Side-chain swaps in a minibinder against an Ammonifex thiophilus nucleotidyltransferase family protein

The target is a nucleotidyltransferase family protein from Ammonifex thiophilus, possibly one domain of it: MYHDEIVERSWRTLLELRKRYDFVLIGGWAAWVYTQKEKSKDIDIVVDFPELAKMRRELFPSRNGRLKRYEVNVDGFDVDIYVPYFSTTLFLPPEFVIRNAVLRGGFRVPEVEVLFLLKYGAWKERKQSLKGEKDYRDLLSLAPLVDRERLMRLVREHGKAGAPEIARDISTLLKYPGHPPKGRRPRCPKL

The starting design is a 63-residue minibinder: QSLEQKIELLESFLRMLQRELKIREREARNSGHGNEEEEEEIKDLKQEIKAVKKMIKKLRAAQ

All structures and outcomes here come from computation, and none from experiment.

Two binder helices lie against the target. From helix 1, Leu9, Leu10, Phe13 and Met16 cover a target helix between Phe49 and Arg56. Helix 2 brings Glu40, Glu41, Asp44 and Glu48 to the target's basic strand residues Arg63 and Lys68, while its Ala51, Val52 and Met55 gather around target Phe49. Each variant is compared with the baseline, the best design so far.

The first swap is Glu48Ala, on helix 2. The glutamate lies against target Phe49, Tyr70 and Phe86, with a salt bridge to Arg63 and a hydrogen bond to Tyr70. Predicted affinity falls sharply, and the binder cannot be placed reliably. Alanine is probably too short to reach the aromatic rings.

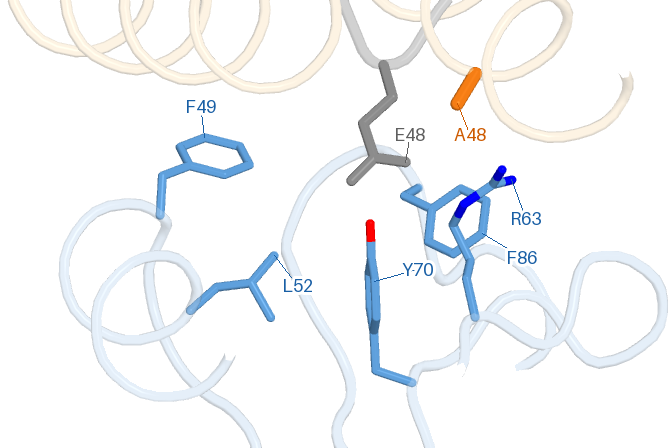
Glu48Ala, with the old side chain in gray, the new one in orange, and target residues including Phe49, Arg63 and Phe86 in blue. These views use one predicted model apiece and draw its polar contacts as dashes; some don't hold up in repeat predictions, and the text doesn't count them.

Met55Arg replaces a helix 2 methionine that rests on target Phe49 and Pro50. Computed binding is about unchanged, and the swap is not kept. The arginine trades that packing for a salt bridge to target Asp48, and binder Phe13 loses touch with target Phe49. Gain and loss may cancel.

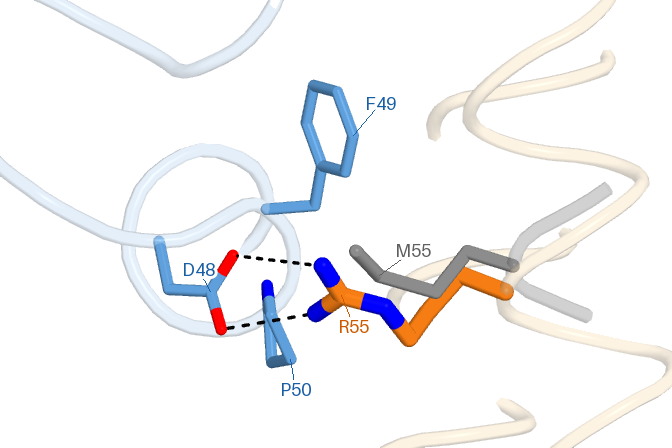
Met55Arg beside target Asp48, Phe49 and Pro50.

Asp44His changes a helix 2 aspartate that pairs with target Lys68 and touches Phe86. This variant ranks far lower and has no dependable pose. A bulkier, mostly neutral ring is likely a poor substitute for a carboxylate next to lysine.

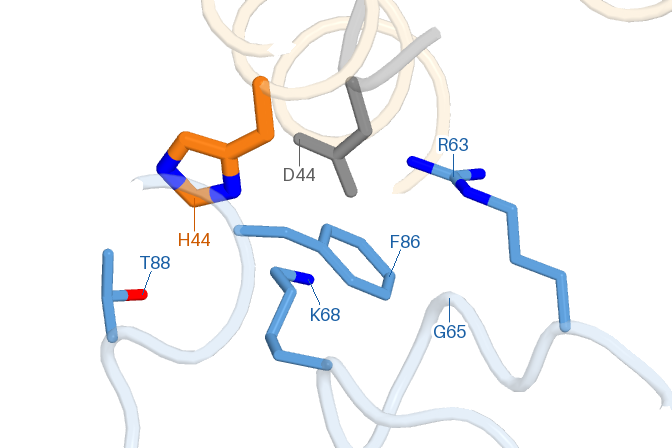
Asp44His with target Arg63, Lys68 and Phe86.

On helix 1, Leu10Tyr alters a leucine that sits against target Phe49 and Pro50. Computed binding goes down steeply, leaving the arrangement of the complex uncertain. Tyrosine's rigid ring and polar hydroxyl may not fit this nonpolar spot.

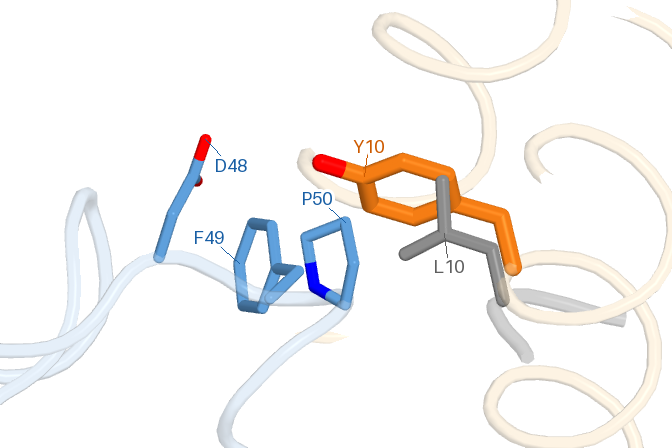
Leu10Tyr near target Asp48, Phe49 and Pro50.

Glu41Tyr puts an aromatic residue where a helix 2 glutamate forms a salt bridge with target Arg63. The swap is predicted to be very damaging. No trustworthy pose emerges, but loss of the charge pair is a plausible cause.

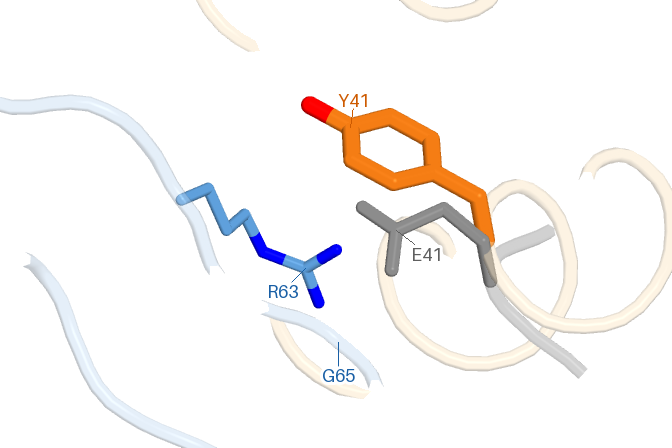
Glu41Tyr with target Arg63 and Gly65.

One turn along, Leu45Ala shortens a leucine that leans on target Arg63. Predicted affinity decreases greatly, and the binder's placement becomes unclear. Arginine has a hydrocarbon stem beneath its charged tip, so it may need nonpolar cover that alanine cannot supply.

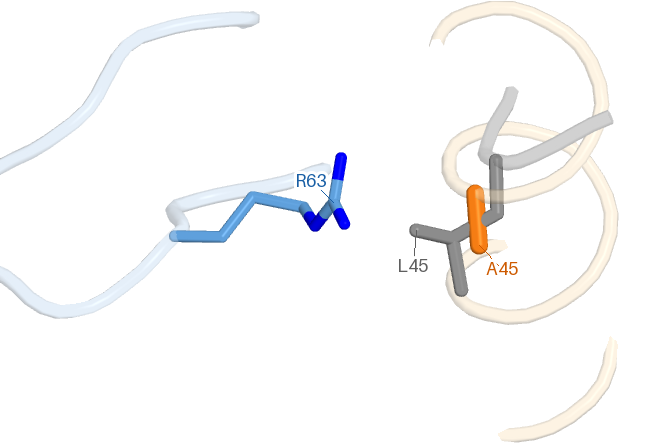
Leu45Ala next to target Arg63.

Gln47Arg changes a helix 2 glutamine that has no consistent contact with the target. Predicted affinity rises, and this variant becomes the baseline. The arginine hydrogen-bonds to the backbone of target Tyr85, in a loop. Binder Glu40 gains packing against target Lys68, while binder Glu48 loses its packing against target Tyr70. Reaching the loop apparently outweighs bringing a positive charge close to target Lys68.

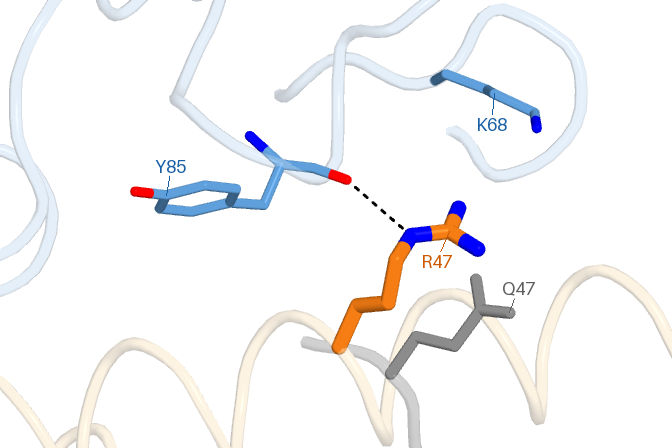
Gln47Arg with target Lys68 and Tyr85.

With Arg47 in place, Asp44Gln revisits the aspartate that meets target Lys68 and Phe86. Computed binding goes far down, with no reliable pose. Glutamine can hydrogen-bond but, like histidine, lacks a negative charge, which suggests that the short acid matters here.

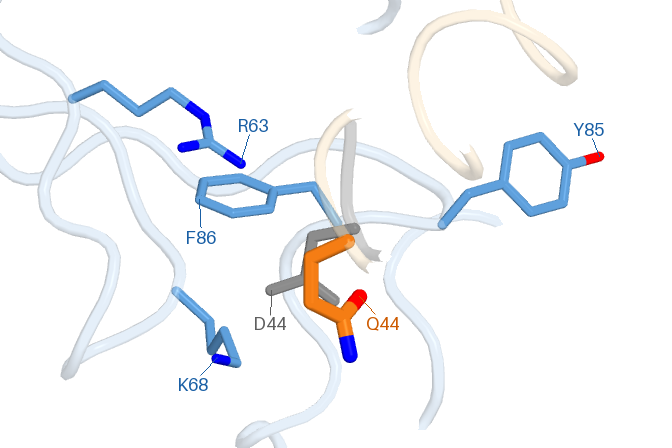
Asp44Gln among target Arg63, Lys68, Tyr85 and Phe86.

Glu48Asp takes one methylene from the glutamate that touches target Phe49 and Phe86 and pairs with Arg63. The variant ranks much lower, and its position on the target is unresolved. Since the charge is retained, side-chain length seems to be the issue.

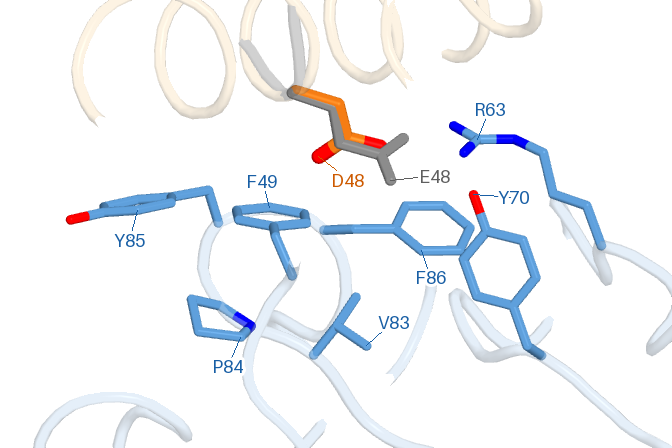
Glu48Asp laid onto the earlier design's pose, with target Phe49, Arg63 and Phe86.

Leu10Tyr comes up again, now on the Arg47 baseline, where the leucine still contacts target Phe49 and Pro50. Predicted affinity again falls steeply, and no convincing complex results. The repeat supports a local misfit of the tyrosine.

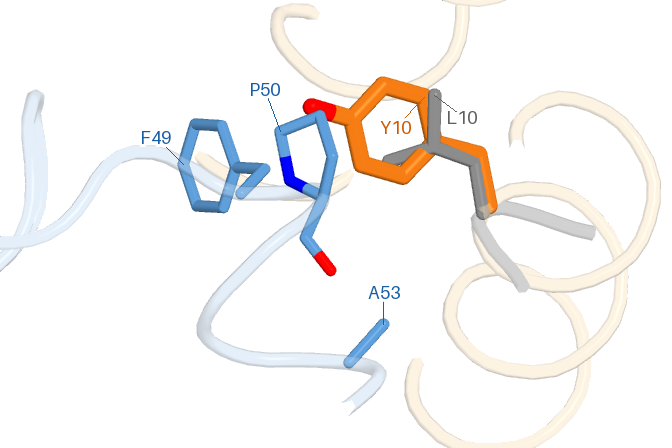
Leu10Tyr laid onto the earlier design's pose, with target Phe49, Pro50 and Ala53.

Leu17Phe enlarges a helix 1 leucine that only grazes target Arg63 and Tyr70. It is predicted to be strongly damaging. The phenylalanine brushes the same residues and target Phe49, so the contacts do not explain the drop.

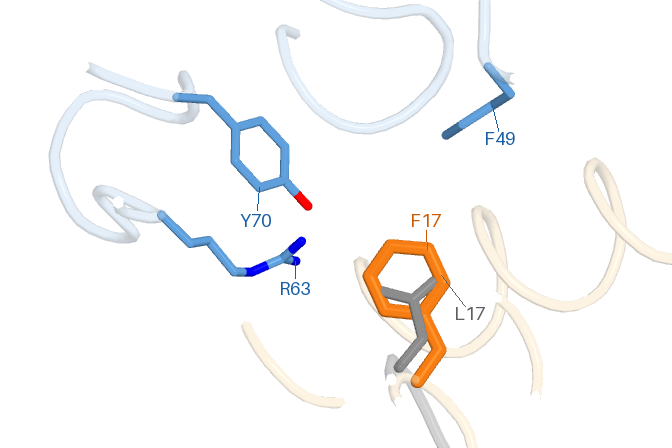
Leu17Phe near target Phe49, Arg63 and Tyr70.

Glu48Lys reverses the charge of the helix 2 glutamate that pairs with target Arg63 and lies against Phe49 and Phe86. Computed binding goes down sharply, and the binder finds no clear seat. Lysine is long enough to reach the rings, but its positive tip is probably unwelcome beside target Arg63.

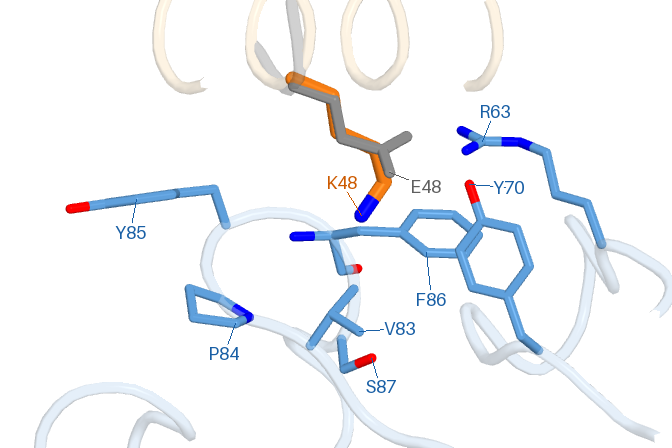
Glu48Lys laid onto the earlier design's pose, with target Arg63, Tyr70, Tyr85 and Phe86.

Phe13Asp replaces a helix 1 ring that spreads over target Phe49, Leu52, Ala53, Arg56 and Tyr70. Predicted affinity decreases. The aspartate keeps only target Ala53 and Arg56, forming a salt bridge with the latter, and binder Met55 loses contact with target Phe49. The new charge pair probably does not repay the cost of putting a carboxylate on a largely hydrophobic patch.

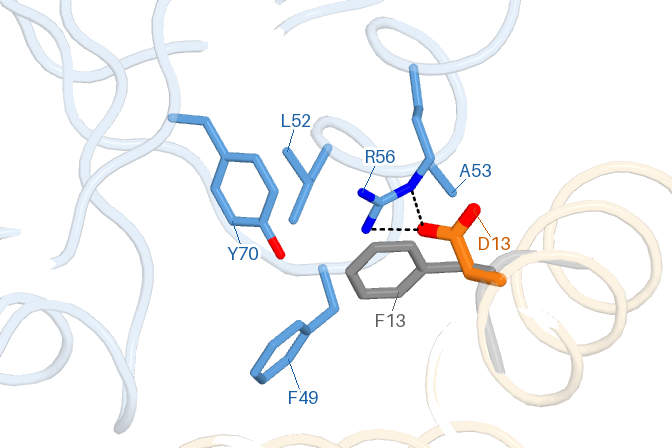
Phe13Asp with target Phe49, Leu52, Ala53, Arg56 and Tyr70.

Phe13Ile puts a branched aliphatic side chain in place of the same ring, which covers the target helix from Phe49 to Arg56 and reaches Tyr70. The variant ranks higher and becomes the baseline, carrying Arg47 with it. The isoleucine touches only target Leu52 and Ala53, but contacts shift elsewhere. Binder Glu8 gains a salt bridge to target Arg57, binder Met16 reaches target Tyr70, and binder Arg47 settles against target Tyr85 and away from Lys68. Meanwhile binder Glu48 loses its hydrogen bond to target Tyr70, and binder Ala51 leaves target Phe49. A smaller side chain that remains nonpolar may let both helices sit more favorably.

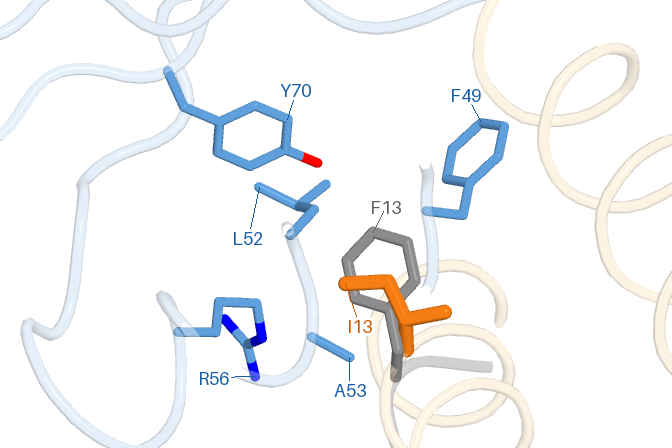
Phe13Ile with target Phe49, Leu52, Ala53, Arg56 and Tyr70.

Leu17Tyr returns to the helix 1 leucine that makes only glancing contact with target Arg63 and Tyr70. Predicted affinity falls a long way, and the complex cannot be modelled with confidence. Both aromatic swaps here fare badly, so there may be too little room for a ring, although the contacts do not show this.

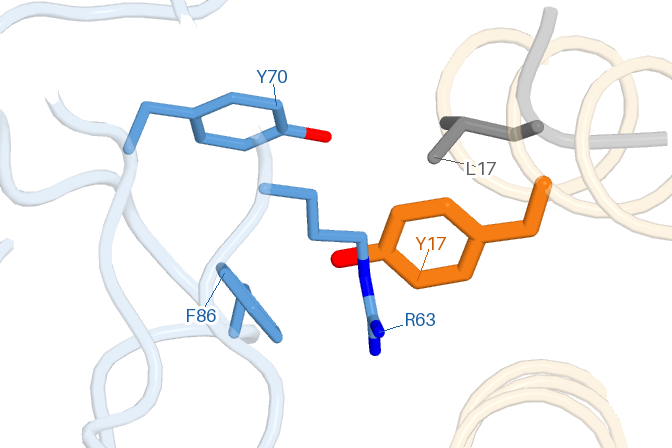
Leu17Tyr near target Arg63, Tyr70 and Phe86.

Leu9Ile exchanges a helix 1 leucine, resting on target Ala53 and Lys54, for its isomer. The swap is predicted to be severely damaging, and the pose is left in doubt. Size and hydrophobicity hardly change, so shape is the likely cause: isoleucine branches closer to the backbone and may not lie as well against the target helix from this position.

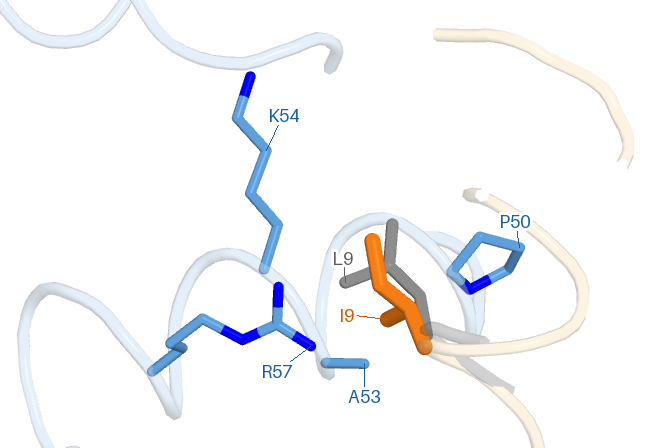
Leu9Ile laid onto the earlier design's pose, with target Pro50, Ala53, Lys54 and Arg57.

Glu48Met replaces the helix 2 glutamate, which on this baseline touches target Phe49, Tyr85 and Phe86 and pairs with Arg63. Computed binding goes up, and the swap is kept. The methionine lies against target Phe49 and Phe86, with no salt bridge. Binder Met16 loses its contact with target Tyr70, and binder Arg24 comes near the like-charged target Arg63. A long, flexible, nonpolar side chain seems to suit these aromatic rings well enough to make the charge pair dispensable. That fits the earlier swaps here, since alanine and aspartate are short and lysine is positive.

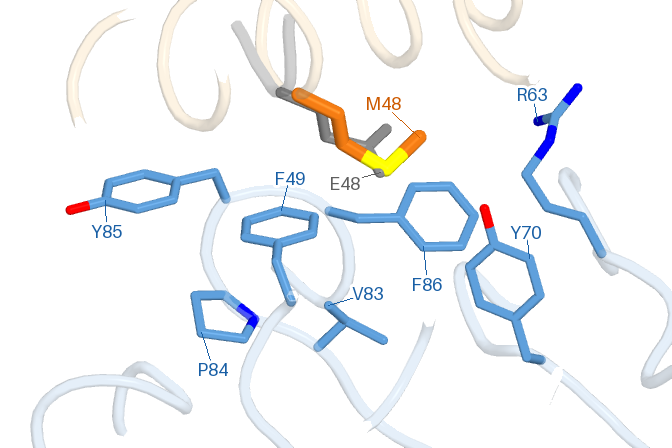
Glu48Met among target Phe49, Arg63, Tyr70, Tyr85 and Phe86.

The best design overall carries Phe13Ile, Gln47Arg and Glu48Met, ranks far higher than the start, and has a confidently predicted interface. Its sequence is: QSLEQKIELLESILRMLQRELKIREREARNSGHGNEEEEEEIKDLKRMIKAVKKMIKKLRAAQ

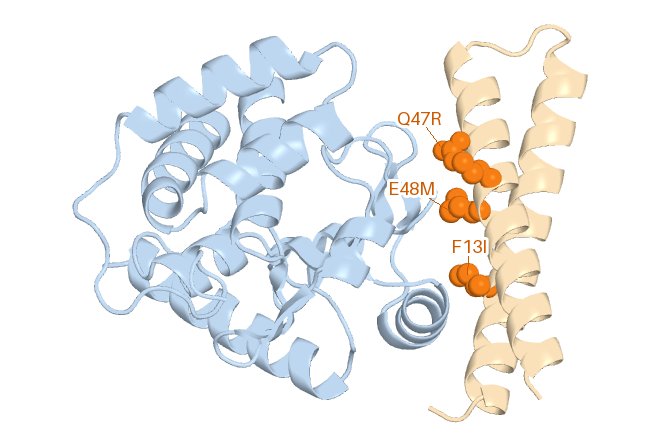
The whole final complex, with the target in pale blue, the binder in pale orange, and the side chains that differ from the start as orange spheres.

Against this target, the predictions favor aliphatic side chains of the proper shape over the target helix and its aromatic neighbors. On binder helix 1, that means leucines at 9 and 10 against target Phe49, Pro50, Ala53 and Lys54, and a compact isoleucine at 13 against target Leu52 and Ala53. On helix 2, it means a long, uncharged methionine at 48 against target Phe49 and Phe86. Binder position 55 is more forgiving, with methionine and arginine ranking about equally.

Around the target's basic strand residues, the predictions favor keeping binder Glu41 and Asp44 as partners for target Arg63 and Lys68, with binder Leu45 lying against that arginine. They also favor an arginine at binder position 47, long enough to reach the backbone of target Tyr85. The swaps to avoid are tyrosine at 10, aromatic rings at 17, isoleucine at 9, aspartate at 13, loss of the acid at 41 or 44, alanine at 45, and a short or positively charged side chain at 48.